Interviewer: What is the target?

Designer: The nucleoid-associated protein EDM53_04745 from Rickettsiales, or possibly one domain of it. The site is mostly helical, with a short stretch of strand.

Interviewer: Here is the target sequence: MNINQIMKQASMLQNKMQEVQQRLDILDVTGTSGGGMVKATVSGKGEIKKISIDKSLVSSGDDIEILEDLIVTALKNAKSNADALVQEEMQTLGIPLEMMKLPI

And the starting binder, a nanobody numbered sequentially along its chain: DVQLVESGGGLVQAGGSLRVSCAASGRTSSVKVMGWFRQAPGKEREFVAAISWNPVASYYADSVKGRFTISRDSAKNTVYLQMNSLKPEDTAVYYCAALRGLHPLLWDLEEGYDYWGQGTQVTVSS

Backbone model:
């Protein structure tokens, strides 16, 4: 493969990466903890959007530290799910994850 | 070899709520995404919402965002569309669709889906 073909393929890959990144920004990815009683929503890129807490956790008077731990766990789970979604889409397209960091 | 059956459609007044559901049966192990499309009389079928199984991710058309919620029951291979603050413009036949594989770029493209249901009528009166 010559240098001109390499440059063409890099440009096509950058265009596909941009399309994937734009879609990832608008996806809602869910993570949970406490058997689903705490739910976190992030974008496909891991940007935090929302936390939802079951009223039973608040109205029961449970230890606040337990609730804080469940929130962190749900957020970590949501971010891990976002990373997995990115990874699967990149593998489907044959795009190495390093290429998402290329400057345009 | 995957069958999709919608239910829960009906007549509702503007401002009201309705929940439609879609049950998947048959060889569902490869189904990773289920979505809703709708078609009003004289118009093309348009995307409404989609949800994936693992990981759980969802995507909404701008026209329904904030009013509609897509959810799932993985034990029953069933997806739900909770439709709140309904408008006459939401009147349509609502179609359930299923996609093998995750493929987030295909979720709003009707030609990307492998299986389709027969549709359920939702009518919103003014």
């Amino acid at each position: 493969m010559n240098i001109n073909q390499i440059m063409k393929q890099a440009s096509m890959l950058q265009n596909k990466m941009q399309e994937v990144q734009q879609r990832l920004d608008i996806l809602d990815v869910t993570g949970t903890s406490g058997g689903g009683m705490v739910k976190a929503t992030v974008s496909g890129k891991g940007e935090i959007k929302k936390i939802s807490i079951d009223k039973s956790l608040v109205s029961s008077g449970d230890d606040i530290e337990i609730l804080e731990d469940l929130i962190v766990t749900a957020l970590k789970n949501a971010k891990s799910n976002a990373d997995a979604l990115v990874q699967e889409e990149m593998q489907t397209l044959g795009i190495p994850l390093e290429m998402m960091k290329l400057p345009i | 070899d995957v069958q999709l059956v919608e239910s829960g459609g009906g007549l509702v007044q503007a401002g009201g709520s309705l929940r439609v559901s879609c049950a998947a049966s048959g060889r569902t192990s490869s189904v990773k995404v289920m979505g809703w499309f709708r078609q009003a009389p004289g118009k093309e079928r348009e995307f409404v919402a989609a949800i994936s199984w693992n990981p759980v991710a969802s995507y909404y058309a701008d026209s329904v965002k904030g009013r509609f919620t897509i959810s799932r029951d993985s034990a029953k291979n069933t997806v739900y569309l909770q439709m709140n603050s309904l408008k006459p413009e939401d009147t349509a036949v609502y179609y359930c669709a299923a996609l093998r594989g995750l493929h987030p770029l295909l979720w709003d493209l009707e030609e990307g889906y492998d299986y389709w249901g027969q549709g359920t009528q939702v009518t919103v009166s003014s």

How do they meet?

Designer: The binder's CDR2 lies along the target's strand at Asp28 to Thr30, while CDR3 rests on the helices bearing Arg23 and Glu89. Every verdict on binding comes from a predicted interface, so structures and outcomes alike are computed, not measured.

Interviewer: Each round's swaps go into the parent sequence, the best design so far. Is Pro104Ile predicted to harm or help the complex?

Designer: It helps greatly, and becomes the parent sequence. In CDR3, proline packs against the target's Leu27, Leu85 and Glu89, with a backbone hydrogen bond to Arg23. Isoleucine gives up Leu85 but adds packing on Arg23 and Leu24, plus a backbone bond to Glu89. It probably fills this hydrophobic patch better, and it has the backbone NH that proline lacks.

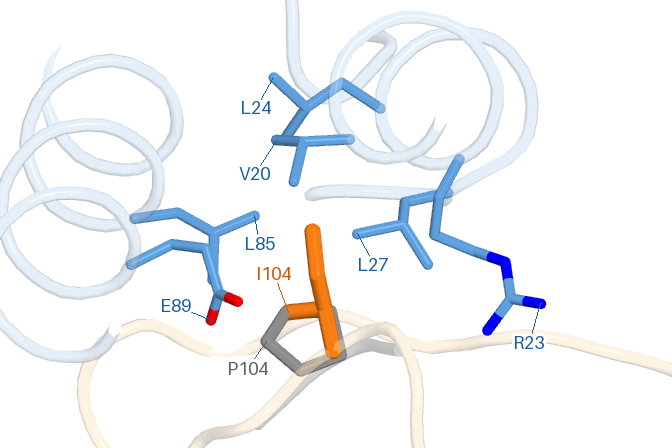
Pro104Ile near the target's Arg23, Leu24, Leu27 and Glu89, with the old side chain gray, the new one orange and target residues blue. Dashes in these pictures mark polar contacts in a single prediction; the text counts only contacts that most of the models share.

Interviewer: Does Ser58Gly reduce predicted affinity?

Designer: No, it leaves it about as is, and the parent sequence stays. This CDR2 position bonds backbone to backbone with the target's Asp28, which glycine does too.

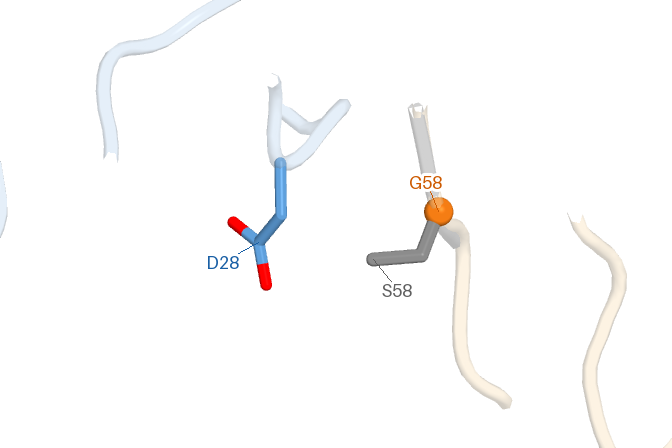
Ser58Gly beside the target's Asp28.

Interviewer: Ile104Leu/Leu105Trp: good idea or bad for modelled binding?

Designer: Bad; predicted binding drops, so we pass on it. Leu104 keeps isoleucine's contacts and adds the target's Leu85. Next door, tryptophan holds Val20 but trades Glu19 and Arg23 for Glu89 and Leu93, and the binder's Tyr59 loses Leu27. The bulky ring may fit poorly, though neither swap is isolated.

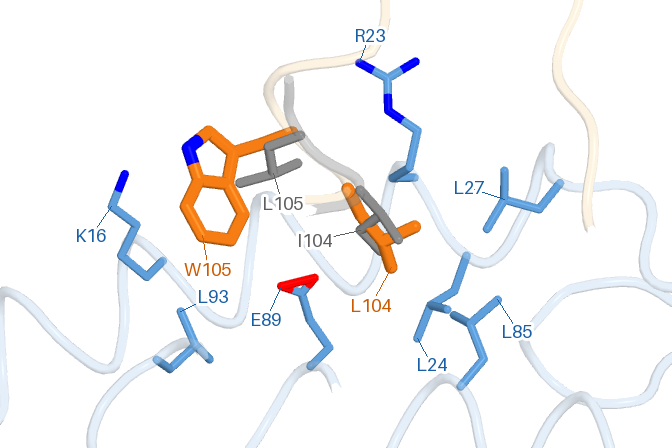
Ile104Leu/Leu105Trp near the target's Arg23, Leu27, Glu89 and Leu93.

Interviewer: Describe the change in predicted affinity from Pro55Asp/Ser58Gly.

Designer: It holds about steady, so the parent sequence stands. Pro55 in CDR2 packs against the target's Asn81 and Leu85, whereas aspartate only grazes Thr30. The binder's Val56 picks up Asn81, Ala57 loses Val29, and Gly58 keeps its backbone bond. Proline's packing looks dispensable.

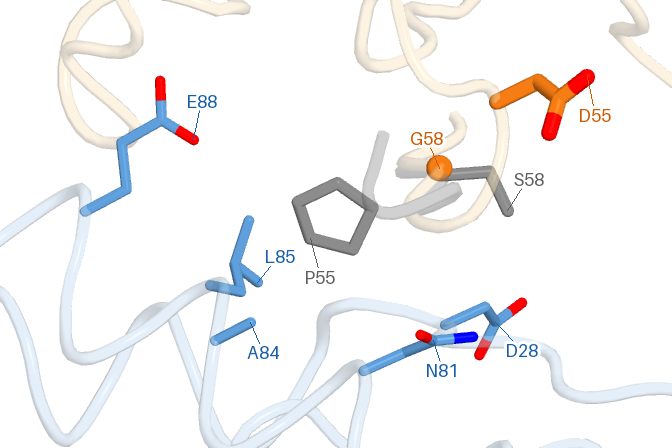
Pro55Asp/Ser58Gly with the target's Asp28, Asn81 and Leu85.

Interviewer: In the model, does Leu105Ser/Trp107Val tighten or loosen the complex?

Designer: It loosens it badly and is discarded. In the parent sequence, Leu105 covers the target's Glu19, Val20 and Arg23, and Trp107 covers Leu27. The variant has no reliable pose. Shrinking both CDR3 side chains probably removes too much hydrophobic surface.

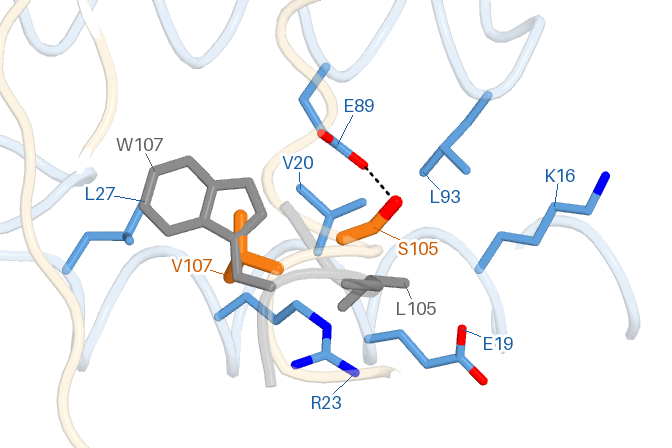
Leu105Ser/Trp107Val with the target's Glu19, Val20, Arg23 and Leu27.

Interviewer: Is Leu102Phe/Ile104Lys expected to be harmful or helpful?

Designer: Very harmful in the prediction, so it is left behind. Leu102 in CDR3 normally rests on the target's Leu85 and Glu88, but the model cannot place this variant with confidence. Burying lysine's charge beside Leu24 and Leu27 is a plausible cause, although the larger phenylalanine could contribute.

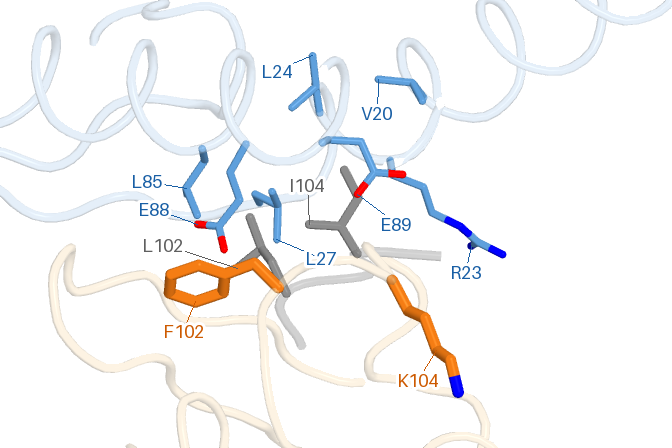
Leu102Phe/Ile104Lys among the target's Leu24, Leu27, Leu85 and Glu88.

Interviewer: Does Lys32Ser/Asp108Leu lower computed affinity?

Designer: Yes, sharply, and neither swap is kept. Two salt bridges go: CDR1's Lys32 with the target's Glu88, and CDR3's Asp108 with Arg23. Serine makes no lasting contact and leucine merely packs against Arg23, while the binder's Tyr59 and Leu105 lose that arginine. Charge pairing seems to matter, but I cannot divide the loss between the swaps.

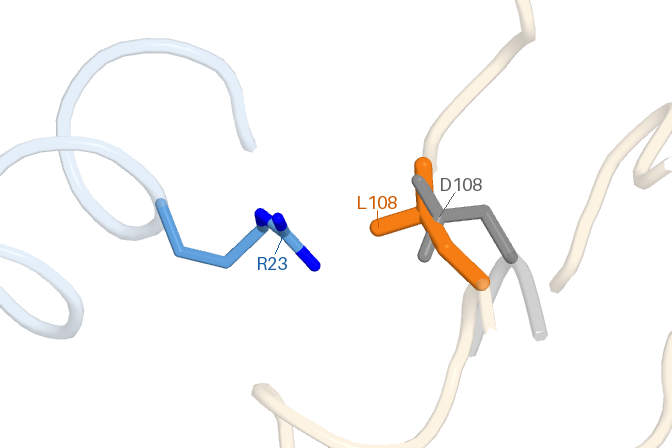
Asp108Leu beside the target's Arg23.

Interviewer: Ala57Trp/Asp108Glu: good or bad for predicted binding?

Designer: Bad; it plunges in the model, and the parent sequence remains. Ala57 in CDR2 sits against the target's Val29, and Asp108 pairs with Arg23. The variant finds no dependable pose. Since glutamate preserves the charge, I suspect crowding by tryptophan, though glutamate's extra length might also interfere.

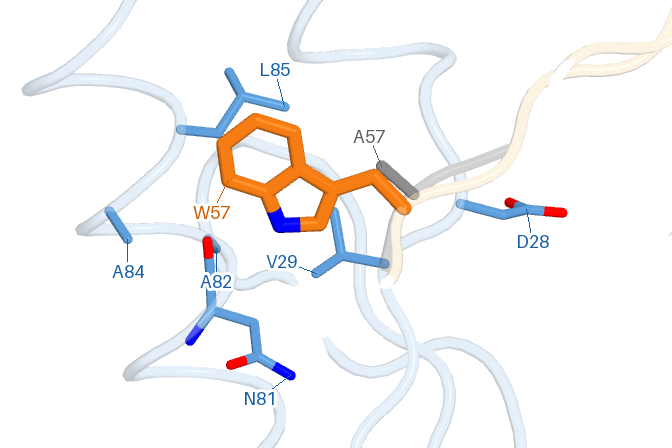
Ala57Trp near the target's Val29, Asn81 and Leu85.

Interviewer: What happens to predicted affinity with Ala57Gln/Leu105Met?

Designer: It falls steeply, so these are dropped too. With no trustworthy pose, I cannot say what replaces alanine's contact with the target's Val29 or leucine's with Glu19, Val20 and Arg23. Methionine stays hydrophobic while glutamine adds size and polarity, which makes position 57 my unproven suspect.

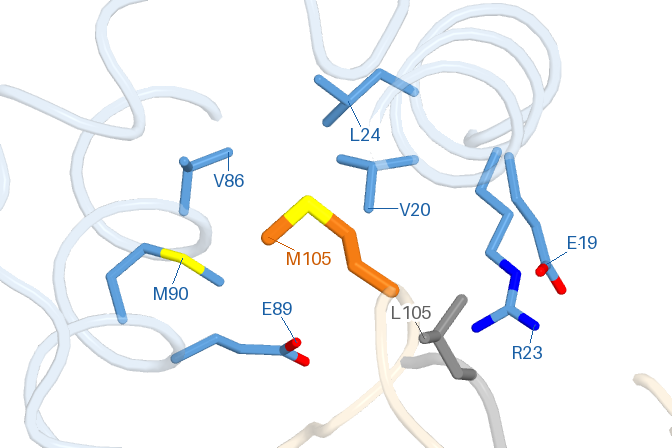
Leu105Met near the target's Glu19, Val20 and Arg23.

Interviewer: Does Ser58Thr/Gly112Glu tighten or loosen the modelled complex?

Designer: It tightens it, giving a new parent sequence. Thr58 keeps the backbone bond to the target's Asp28, and position 112 in CDR3 has no persistent contact before or after. The gain appears at the binder's His103, which now packs against Glu89 and hydrogen bonds to it. Threonine suits strands and replacing glycine can stiffen a loop, so either might act indirectly.

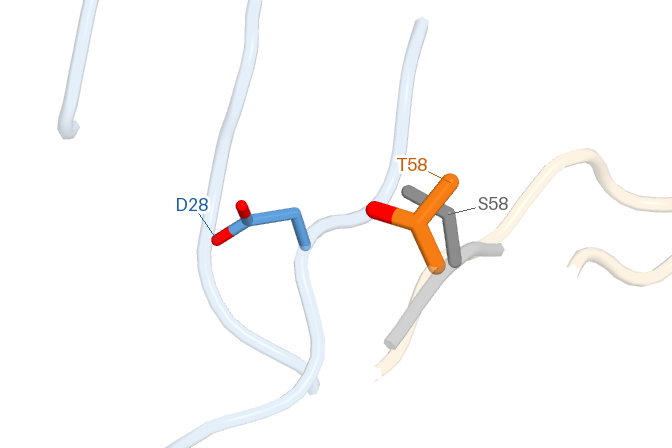
Ser58Thr beside the target's Asp28.

Interviewer: Does the prediction find Ala57Asp harmful or helpful?

Designer: Severely harmful, and it is set aside. Alanine packs against the target's Val29; with aspartate, no convincing pose emerges. This swap comes alone, and together with the tryptophan and glutamine variants it suggests a snug, nonpolar spot with little tolerance for bulk or charge.

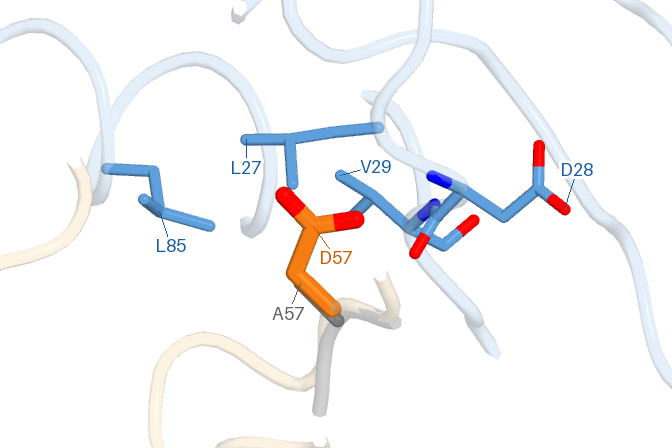
Ala57Asp laid onto the earlier design's pose, near the target's Leu27, Asp28, Val29 and Leu85.

Interviewer: Does Leu109Lys reduce expected affinity?

Designer: No, the prediction hardly moves, and leucine stays. Neither side chain makes steady contact with the target from this CDR3 position, which probably explains why a charge is tolerated.

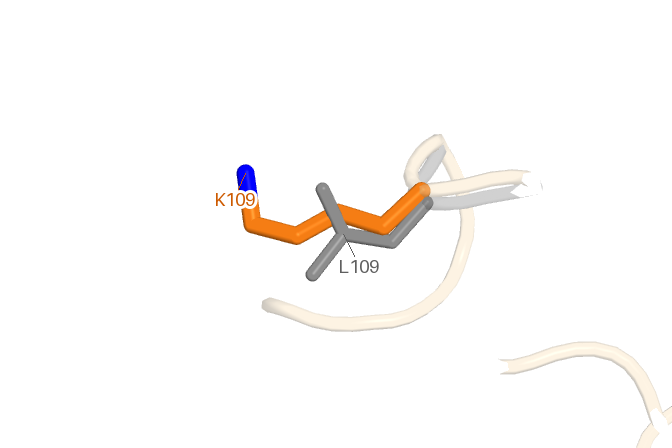
Leu109Lys, with no target residue close enough to be drawn.

Interviewer: Pro55Gly/Gly101Ser: a good or bad idea in the model?

Designer: Good; predicted affinity rises, and this becomes the parent sequence. Gly55 gives up the target's Asn81 and Leu85 and only brushes Thr30. As with aspartate there, the binder's Val56 gains Asn81 and Ala57 loses Val29. Ser101 in CDR3 just reaches Thr92, where glycine had no steady contact. These contacts don't explain the gain, and neither swap can claim it alone.

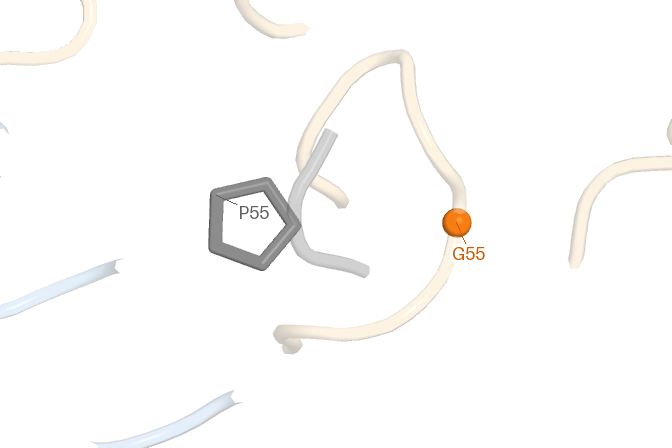
Pro55Gly, with the old binder laid onto the new pose and no target residue close enough to be drawn.

Interviewer: Describe what Leu105Ser does to predicted affinity.

Designer: It falls a long way, so leucine remains. Its packing on the target's Glu19, Val20 and Arg23 gives way to glancing contact with Arg23 and Glu89. The binder's Ile104 loses Leu27 and its backbone bond to Arg23, and His103 loses Leu93. A new hydrogen bond from Tyr59 to Arg23 doesn't compensate. Leucine appears to seat this whole stretch of CDR3.

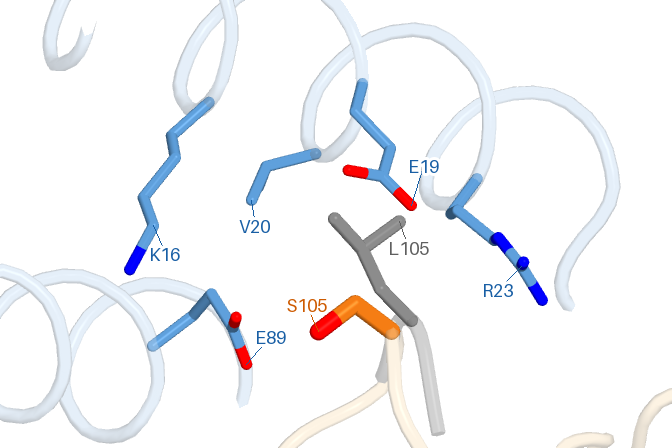
Leu105Ser near the target's Glu19, Val20, Arg23 and Glu89.

Interviewer: Is the computed complex tighter or looser with Asp108Tyr?

Designer: Looser, so aspartate stays. Tyrosine packs against the target's Arg23 and hydrogen bonds to it, but the salt bridge is gone. The binder's Tyr59 also bonds to Arg23 and Ala57 gains Leu27, yet Tyr59 and Ile104 both lose Leu27, and Ile104 loses its backbone bond to Arg23. A short acidic partner may hold that arginine best for its neighbours.

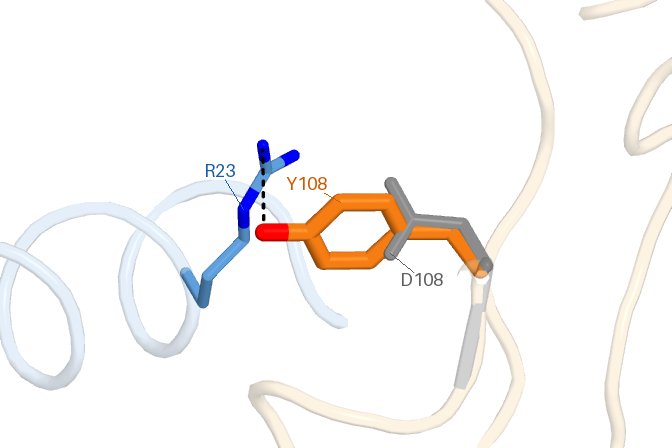
Asp108Tyr beside the target's Arg23.

Interviewer: Is Val56Gly harmful or helpful to the modelled complex?

Designer: Harmful, and it isn't carried forward. Valine in CDR2 bonds through its backbone to the target's Thr30 and packs against Asn81. Glycine only skims Asp28, Val29 and Thr30, and the binder's His103 loses Leu93. Valine's branched side chain probably keeps the backbone extended for strand pairing.

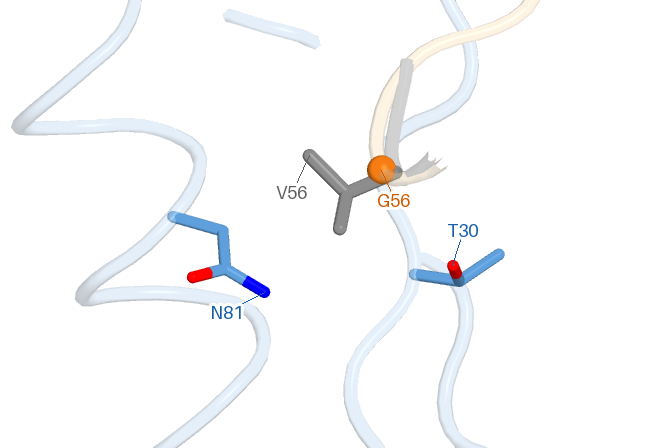
Val56Gly with the target's Thr30 and Asn81.

Interviewer: Does Tyr59Lys reduce predicted affinity?

Designer: Yes, by a lot, so tyrosine is retained. Its ring extends from CDR2 over the target's Arg23, Ile26 and Leu27. Lysine still reaches the latter two but brings a positive charge close to Arg23. The binder's Ile104 loses its backbone bond to that arginine, and Leu105 loses Val20. Repulsion and the missing ring likely both count.

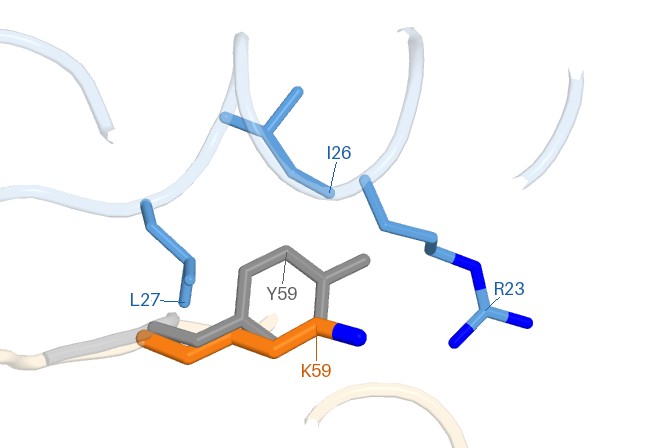
Tyr59Lys beside the target's Arg23, Ile26 and Leu27.

Interviewer: Ser101Thr: good or bad for expected binding?

Designer: Neither, really. Predicted binding holds about steady, and serine stays. Both side chains only graze the target's Thr92, so the extra methyl seems to have little to pack against.

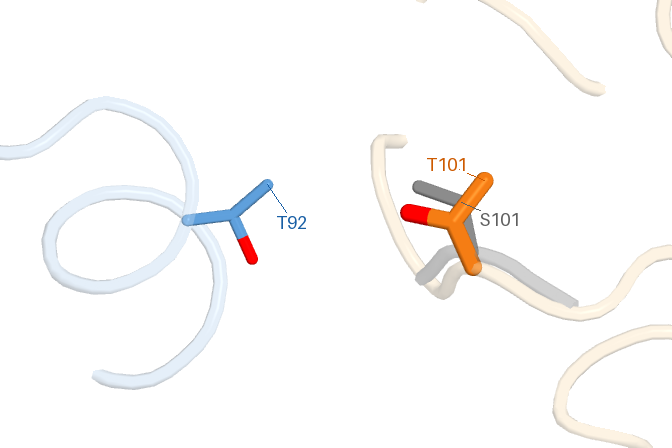
Ser101Thr beside the target's Thr92.

Interviewer: Which design comes out best overall?

Designer: The one carrying Pro55Gly/Ser58Thr/Gly101Ser/Pro104Ile/Gly112Glu. It has a confidently modelled interface and is predicted to bind far better than the starting nanobody.

Its sequence is: DVQLVESGGGLVQAGGSLRVSCAASGRTSSVKVMGWFRQAPGKEREFVAAISWNGVATYYADSVKGRFTISRDSAKNTVYLQMNSLKPEDTAVYYCAALRSLHILLWDLEEEYDYWGQGTQVTVSS

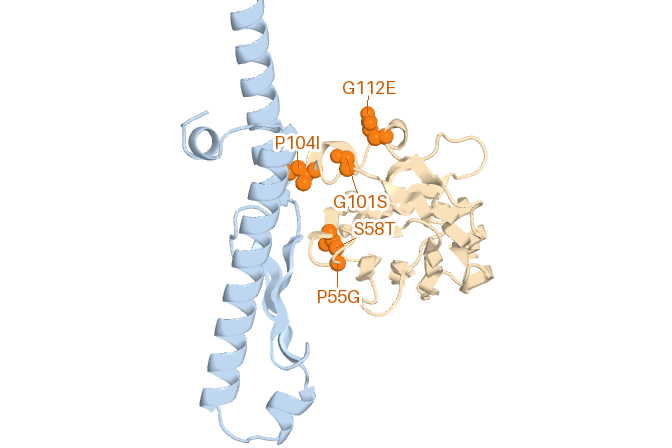
The whole final complex, with the target pale blue, the binder pale orange and side chains that differ from the start as orange spheres.

Interviewer: So what does this target want from a binder?

Designer: The predictions favor hydrophobic CDR3 side chains on its helices: Ile104 against the target's Val20, Leu24 and Leu27, and Leu105 against Glu19, Val20 and Arg23. The binder's Leu102, His103 and Trp107 extend that surface, though none is tested alone. The target's Arg23 is best served by Asp108's negative charge and Tyr59's neutral ring.

In CDR2, they favor backbone pairing with the target's Asp28 and Thr30, with a branched valine at binder position 56 and a small alanine at 57. Position 58 is more forgiving, and modest contact or none leaves some freedom at 55, 101 and 109.

They argue against a positive charge at 59, an uncharged residue at 108, a small polar one at 105, glycine at 56, and charge or probably bulk at 57. Above all, they favor keeping the binder's packing and charge pairing around the target's Arg23 and Leu27 intact.